# Mutating a nanobody against a DUF861 domain protein

The target is a DUF861 domain-containing protein from Actinomycetota.

Target sequence: MPLTVAGITVTDPLGISLEVIGPKPNTLAGAPVESAHEIYAEGRLAIGVWEVTPGSFTTVKNGVSELMHFIAGSGTIVGNDGTTTLIAPGVVLITPDGWSGTWHVSETVRKVYAIVATG

Starting nanobody, numbered sequentially along the chain: QVQLVESGGGLVQAGGSLRLSCAASRRLLLIYGMAWFRQAPGKEREFVAKINRFTGDTTYGDSVKGRFTISRDNAEYLVYLQMDSLKPEDTAVYYCAALPIGYNSVKAEDFAYWGQGTQVTVSS

Here is the predicted structure of the unmutated complex.
């Protein structure tokens, strides 16, 4: 057996093809549609690329925490704690277990995500 | 888009057993878990069982605890409900459902994807 395992490189996360999942659950406005490609999933960890088209929707983190690295798009994310994140390429948002809030997507948002099951 | 399809329902005498299956049309992405619900005529949908996608932990409704077992295939395209010691009050349409990531819940309104249901009838 080798003493190491292979790393995984995604050289063009902006350009990879995503599978359409469907309408975003808990939509408040518009008709946002989410798409994703799961790059790595093992045990409690899932990593991939995700995209959502314009609209507004609520989300919660119950039993998971998520790291989001936005690479395209624009909008805002308003936490129920009152904080606001502007969505823009380069922004990192971490939503710990227990977080909830509302997204307002202006231009299709693409992110690299890591989700860890904590519950 | 993901489609969930239940199978294995039917008519069985009280005390008997049935095994339900739920097949996903493709890999389930961005889900926290899979669950079974049931709805008897004139009643609200009732939570039956849930299995966590990440840990395999299971949760059961009080009325089925000890009699029903939820499990899933390693390929994560199939979820099963083993129903033992069936009673006439277990008669219902049984639905498979998927819970979106971030929603650790047993409430039907938190589930994003639903099957069409399979009838289970338990005769006395």
């Amino acid at each position: 057996m080798p003493l190491t395992v292979a790393g995984i490189t995604v050289t063009d996360p902006l350009g990879i093809s995503l599978e359409v999942i469907g309408p975003k659950p808990n939509t408040l406005a518009g008709a946002p549609v989410e798409s994703a490609h799961e790059i790595y999933a093992e045990g409690r960890l899932a990593i991939g690329v995700w995209e959502v088209t314009p609209g507004s929707f609520t989300t919660v983190k119950n039993g998971v925490s998520e790291l989001m690295h936005f690479i395209a798009g624009s909008g805002t994310i308003v936490g129920n704690d009152g904080t606001t994140t502007l969505i823009a390429p380069g922004v990192v948002l971490i939503t710990p277990d227990g977080w909830s809030g509302t997204w307002h997507v202006s231009e299709t948002v693409r992110k690299v995500y890591a989700i860890v099951a904590t519950g | 888009q993901v489609q969930l399809v239940e199978s294995g329902g039917g008519l069985v005498q009280a005390g008997g057993s049935l095994r339900l299956s739920c097949a996903a049309s493709r890999r389930l992405l961005l889900i926290y878990g899979m669950a079974w619900f049931r709805q008897a005529p004139g009643k609200e949908r009732e939570f039956v069982a849930k299995i966590n996608r990440f840990t395999g932990d299971t949760t059961y409704g009080d009325s089925v605890k000890g009699r029903f077992t939820i499990s899933r295939d390693n390929a994560e395209y199939l979820v099963y409900l083993q129903m033992d010691s069936l009673k006439p009050e277990d008669t219902a349409v049984y639905y498979c459902a998927a819970l979106p990531i971030g929603y650790n819940s047993v409430k039907a309104e938190d589930f994003a994807y639903w099957g069409q249901g399979t009838q289970v009838t338990v005769s006395s």

Every structure and outcome here is a computational prediction, and none comes from an experiment.

## Step 1: L29H and G102Q

The nanobody's Leu29, in CDR1, rests on target Ala36, while Gly102, in CDR3, makes a backbone hydrogen bond with target Asn62. The pair scores below the starting design and is dropped. His29 lies against target His37 and Glu38, but Gln102 only grazes its surroundings. Losing the backbone bond may be the cost.

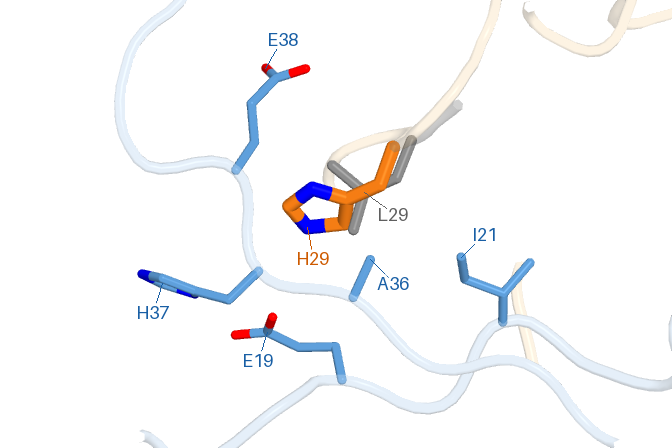
L29H near target Ala36, His37 and Glu38, with the old side chain gray, the new one orange and target residues blue. Only one of the repeated predictions is pictured each time, with dashes for its possible hydrogen bonds; a bond that most other predictions lack is treated as absent in the text.

## Step 2: L28G and K107D

Neither Leu28 in CDR1 nor Lys107 in CDR3 has a lasting contact with the target. This variant scores above the start and becomes the running best.

Gly28 merely brushes target Glu38, and Asp107 makes no steady contact. The larger changes lie elsewhere. The nanobody's Val2 and Tyr113 now pack on target Ile21, with Val2 also bonding to its backbone, while the nanobody's Arg26 and Asn104 lose hydrogen bonds. A flexible glycine may let CDR1 settle differently, though Asp107 could also contribute.

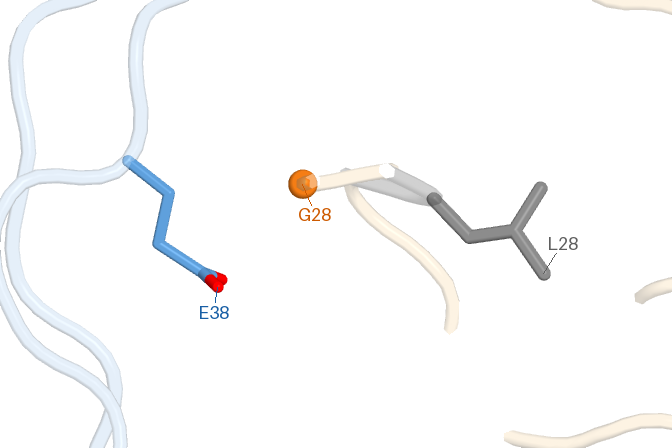
L28G near target Glu38, with the old binder laid onto the new pose.

## Step 3: G28L and Y32W

In CDR1, Gly28 sits lightly by target Glu38, and Tyr32 leans on target Gly63 and Val64. The result falls far below the running best. Neither the restored leucine nor the tryptophan keeps a steady contact, and the nanobody's Val2 lets go of target Ile21. That fits the idea that Gly28 helps Val2 settle, although Trp32 may also be too bulky.

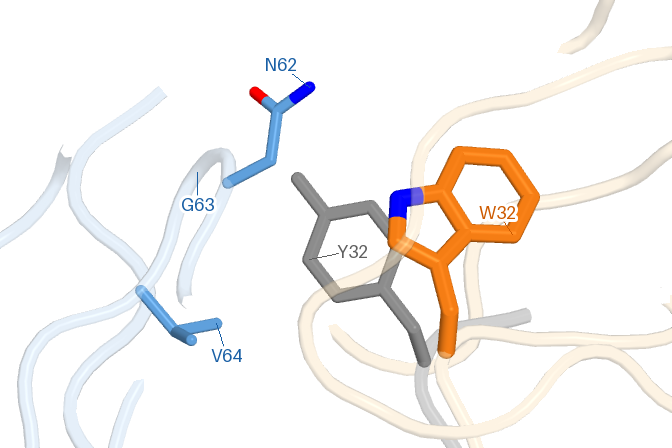
Y32W beside target Asn62, Gly63 and Val64.

## Step 4: G102W and N104K

Both CDR3 residues face target Asn62: Gly102 bonds to its backbone, and Asn104 just reaches it. The variant scores far below the running best, with no reliable pose. Backbone pairing brings the chains close, so tryptophan may not fit, and target Lys61 nearby could disfavor another lysine.

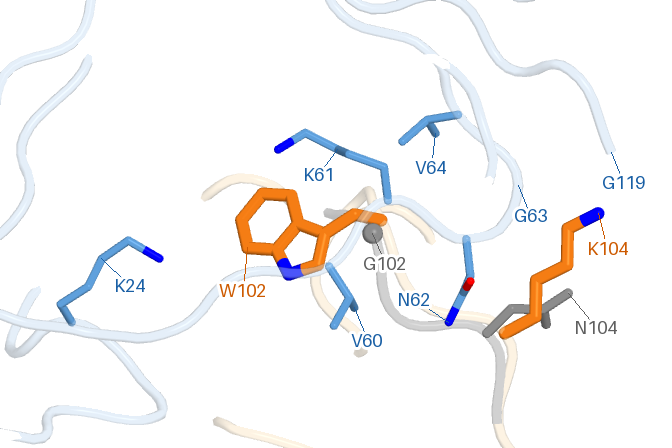
G102W and N104K laid onto the earlier pose, near target Val60, Lys61 and Asn62.

## Step 5: G102S, Y103H and Y113R

In CDR3, Gly102 pairs with target Asn62, Tyr103 bonds to target Asn26 and packs on Val60, and Tyr113 covers target Ile21. Together the mutations score far below the running best.

Ser102 keeps the backbone pairing and adds a bond to target Val60, and Arg113 still contacts target Ile21. However, His103 lacks the bond to target Asn26, and the nanobody's Val2 stops packing on Ile21. Those losses may outweigh the added bonds.

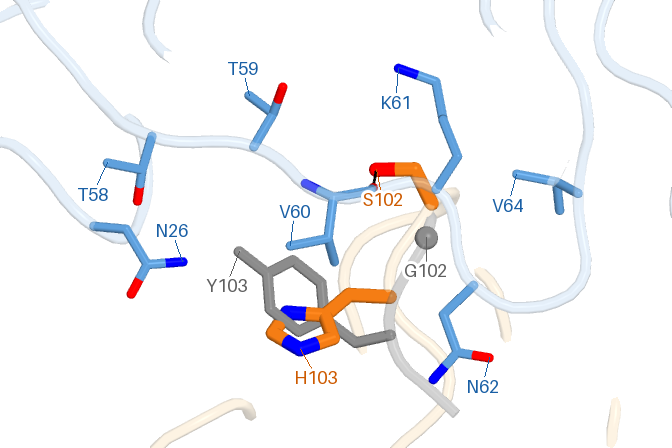
G102S and Y103H among target Asn26, Val60, Lys61 and Asn62.

## Step 6: F54E and G102L

Phe54, in CDR2, lies across target Arg44, Ala46 and Ala117, and Gly102 holds the backbone of target Asn62. The score lands far below the running best, and no convincing complex forms. Glutamate might pair with the arginine, but it is a poor cover for the alanines. Leu102 may also crowd CDR3.

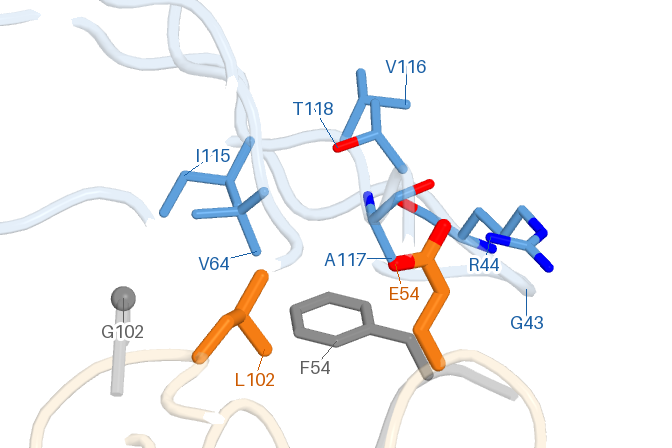
F54E and G102L laid onto the earlier pose, near target Arg44, Val64 and Ala117.

## Step 7: L30F, I101Y and Y103M

Leu30, in CDR1, nestles among target Ile21, Ala36, Trp50 and Tyr113. In CDR3, Ile101 meets target Ile115, and Tyr103 meets target Asn26 and Val60. This combination scores far below the running best. Its pose is uncertain, but aromatic rings could overfill the spaces at 30 and 101, and methionine lacks tyrosine's hydroxyl for hydrogen bonding.

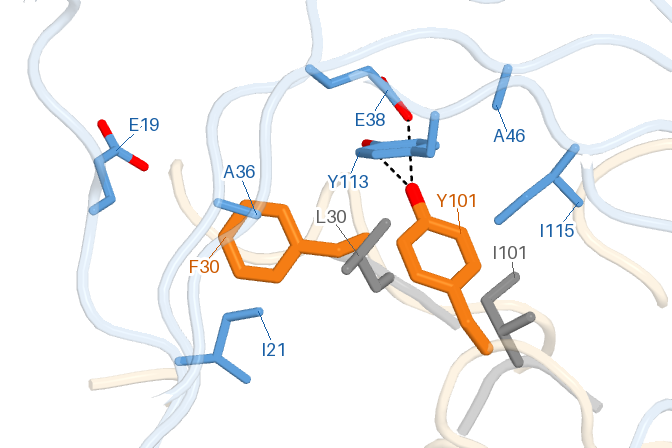
I101Y and L30F with target Ile21, Ala36, Tyr113 and Ile115.

## Step 8: G28N and Y113G

The nanobody's Gly28 skims target Glu38, and its Tyr113 packs on target Ile21. The variant comes in far below the running best. Asn28 bonds to the backbones of target Glu19 and Ala36 and touches Ile21. Yet Gly113 has no side chain to offer, and the nanobody's Val2 loses its packing too. New polar contacts apparently cannot replace that hydrophobic cover.

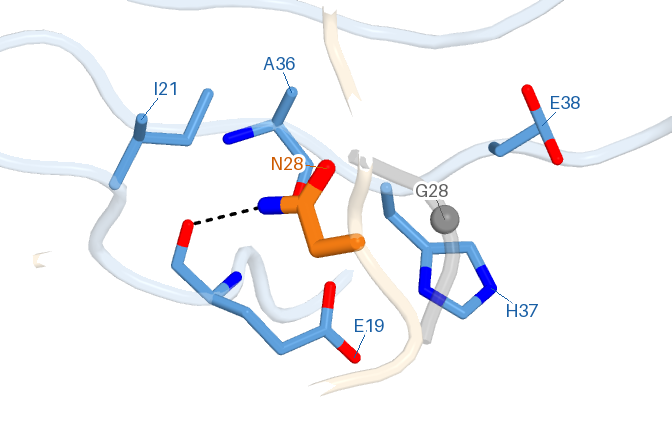
G28N near target Glu19, Ile21 and Ala36.

## Step 9: L29I, Y32F and G102M

The nanobody's Leu29 now only brushes target Glu38, Tyr32 rests on target Gly63 and Val64, and Gly102 pairs with target Asn62. The trio scores far below the running best, without a dependable pose. The CDR1 swaps are conservative, which makes the long methionine a natural suspect, but it is not tested alone.

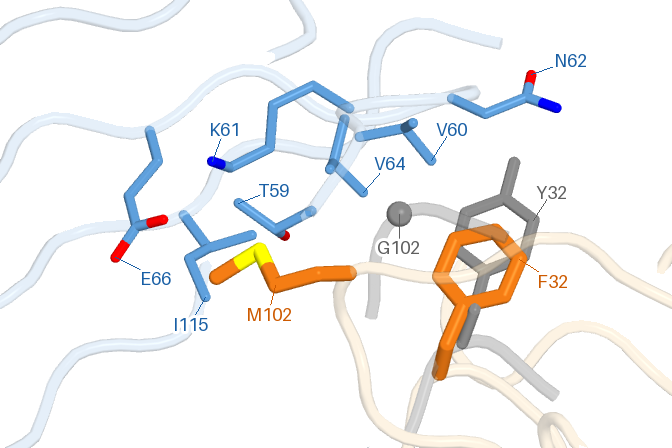
G102M and Y32F near target Val60, Asn62 and Val64.

## Step 10: R26M, Y32N and A108E

In CDR1, Arg26 hardly reaches target Glu19 and Val20, while Tyr32 packs on target Gly63 and Val64. Ala108, in CDR3, has no steady contact. This design scores above the running best, and all three mutations carry forward.

Met26 packs on target Glu19 and Ile21, and the nanobody's Leu29 joins it on Ile21. Asn32 only grazes the target, and Glu108 makes no lasting contact. Methionine's flexible, nonpolar chain plausibly improves the hydrophobic cluster, though the credit cannot be separated.

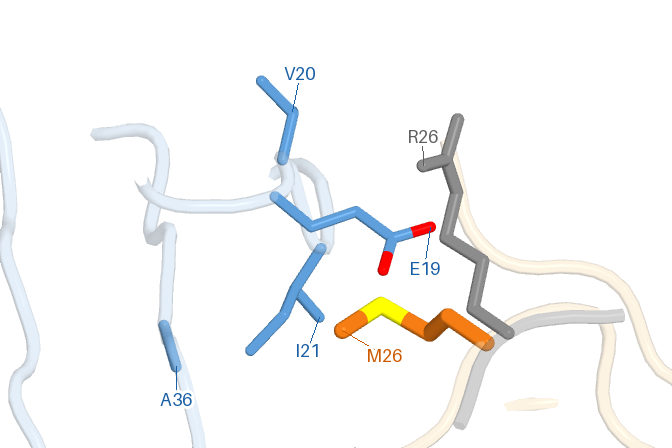
R26M beside target Glu19, Val20 and Ile21.

## Step 11: T55R and I101T

Thr55, in CDR2, lightly touches target Arg44 and Ala117, and Ile101, in CDR3, packs on target Ile115. The pair scores far below the new running best and yields no trustworthy pose. Arg55 would bring positive charge near the target's arginine, while the smaller, polar Thr101 would cover its isoleucine less well.

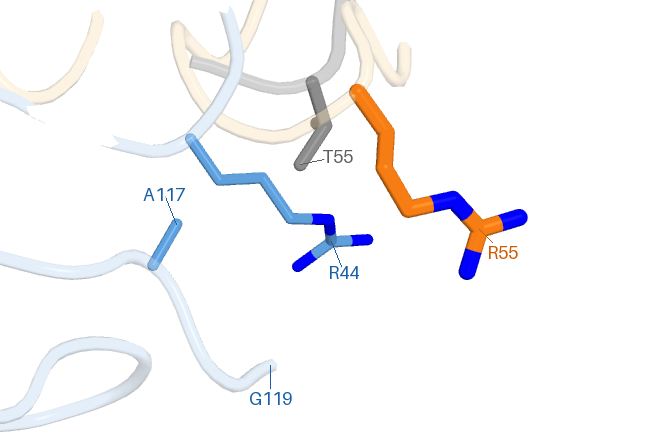
T55R laid onto the earlier pose, near target Arg44 and Ala117.

## Step 12: G28N, F54T and Y113R

The nanobody's Gly28 grazes target Ala36 and Glu38, and Phe54 covers target Arg44, Ala46 and Ala117. Its Tyr113 packs on target Ile21 and now also bonds to target Glu34. The score drops far below the running best, and the binding mode is unresolved. Removing aromatic rings from separate patches at once probably sacrifices too much packing.

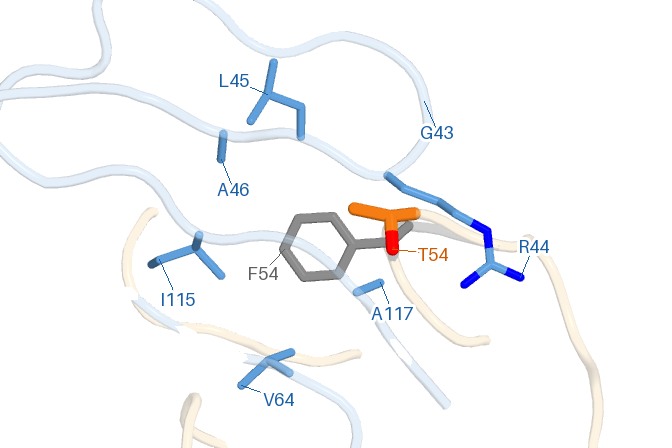
F54T laid onto the earlier pose, near target Arg44, Ala46 and Ala117.

## Step 13: M26Y, N32V and R53W

In CDR1, Met26 lies on target Glu19 and Ile21, and Asn32 brushes target Asn62 and Val64. Arg53, in CDR2, forms a salt bridge with target Glu38. These mutations score far below the running best, leaving no credible pose. Tryptophan cannot supply the positive charge for that bridge, and a rigid tyrosine may fit less easily than methionine.

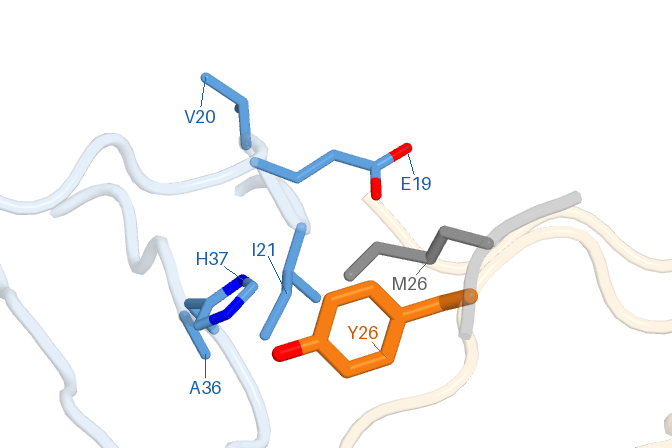
M26Y laid onto the earlier pose, near target Glu19, Val20 and Ile21.

## Step 14: G102S and Y113W

In CDR3, Gly102 bonds to target Asn62, and Tyr113 contacts target Ile21 and Glu34. The variant ends up far below the running best.

Ser102 again adds a bond to target Val60, and the nanobody's Asn104 regains its bonds to Asn62. Trp113 still packs on target Ile21 but loses the Glu34 bond, and the nanobody's Leu29 slips off Ile21. Disturbing this cluster may matter, though the contacts do not fully explain so large a drop.

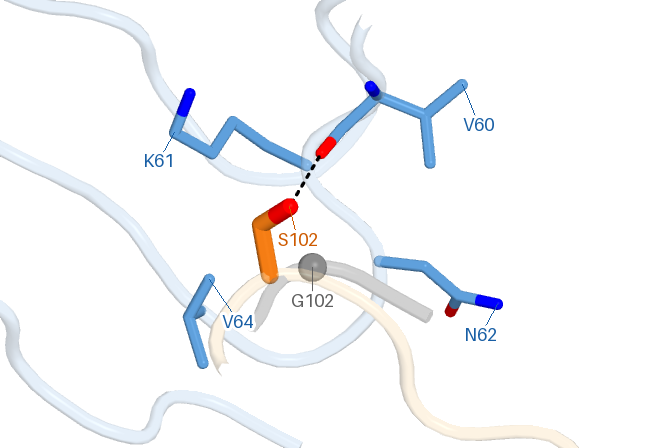
G102S with target Val60, Lys61 and Asn62.

## Step 15: R27Y, F54I and Y103V

The nanobody's Arg27, in CDR1, scarcely touches target Glu19. Its Phe54 packs on target Arg44, Ala46 and Ala117, and its Tyr103 engages target Asn26 and Val60. The outcome is a score far below the running best, with no settled pose. Isoleucine and valine are hydrophobic, but they may lack the reach and flat faces of the rings they replace.

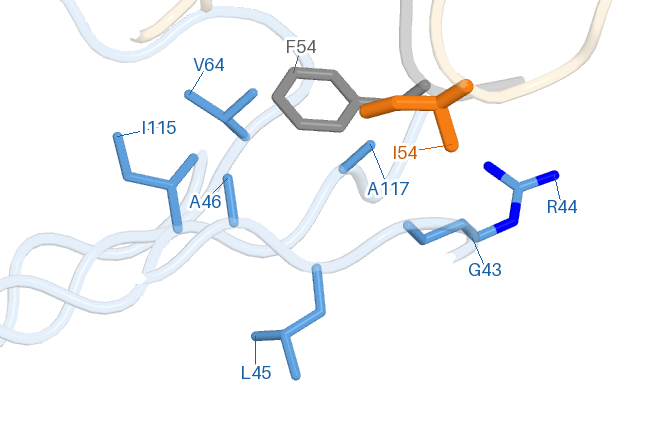
F54I laid onto the earlier pose, near target Arg44, Ala46 and Ala117.

## Step 16: N32R and G102R

The nanobody's Asn32 grazes target Asn62 and Val64, while Gly102 pairs with the Asn62 backbone. With both arginines, the design scores far below the running best.

Arg32 bonds to the backbones of target Asn62, Gly63 and Gly119. Arg102 keeps the backbone pairing but sits close to target Lys24, where like charges probably repel. The nanobody's Leu29 and Ala112 also lose their packing on target Ile21 and Pro25, respectively.

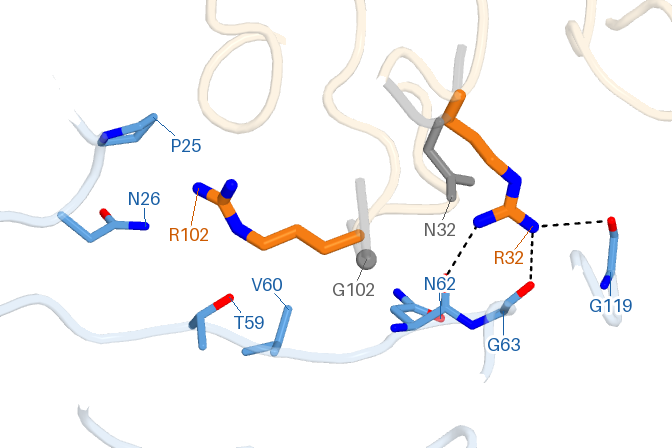
G102R and N32R near target Asn62, Gly63 and Gly119.

## Step 17: L29F and V106T

Leu29, in CDR1, packs on target Ile21, and Val106, in CDR3, has no steady contact. This pair scores above the running best and is kept. Phe29 stays on Ile21, Thr106 makes no lasting contact, and the nanobody's Ile101 now also packs on target Val64. The broader ring may cover Ile21 better, though an indirect effect of Thr106 is possible.

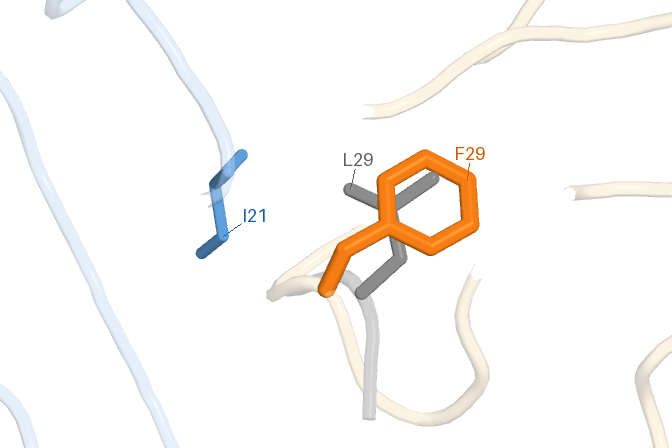
L29F beside target Ile21.

## What this target wants from a binder

The best design overall is the one from step 17. It carries R26M, L28G, L29F, Y32N, V106T, K107D and A108E, scores far above the start, and has a confidently predicted interface.

Final sequence: QVQLVESGGGLVQAGGSLRLSCAASMRGFLINGMAWFRQAPGKEREFVAKINRFTGDTTYGDSVKGRFTISRDNAEYLVYLQMDSLKPEDTAVYYCAALPIGYNSTDEEDFAYWGQGTQVTVSS

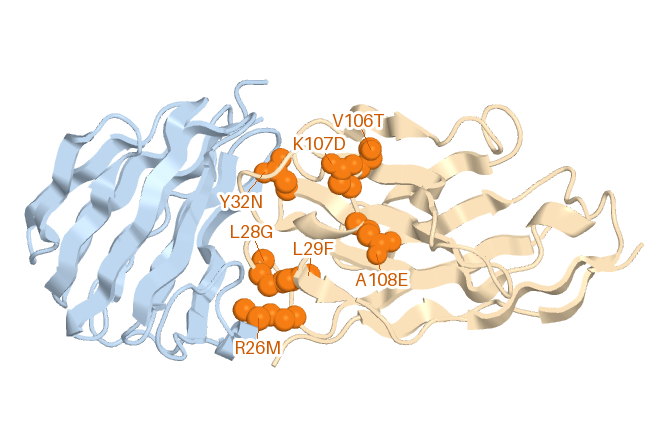
The final complex, with the target pale blue, the binder pale orange and the side chains that differ from the start as orange spheres.

The predictions favor hydrophobic cover around target Ile21, supplied by the nanobody's Val2, Met26, Phe29, Leu30 and Tyr113. Val2 adds a backbone bond, Tyr113 bonds to target Glu34, and a flexible Gly28 may help the cluster assemble.

In CDR2, they favor a positive Arg53 opposite target Glu38 and an aromatic Phe54 over target Arg44, Ala46 and Ala117. In CDR3, they favor an aliphatic Ile101 on target Val64 and Ile115, Gly102 against the target's Asn62 backbone, and Tyr103 reaching target Asn26 and Val60.

The changes to avoid appear to be adding a side chain at nanobody position 102, replacing the aromatics at 54, 103 or 113, and placing positive charge near target Lys24 or Arg44. Extra hydrogen bonds do not rescue variants that thin the packing on target Ile21. Since every step combines mutations, these preferences remain inferences.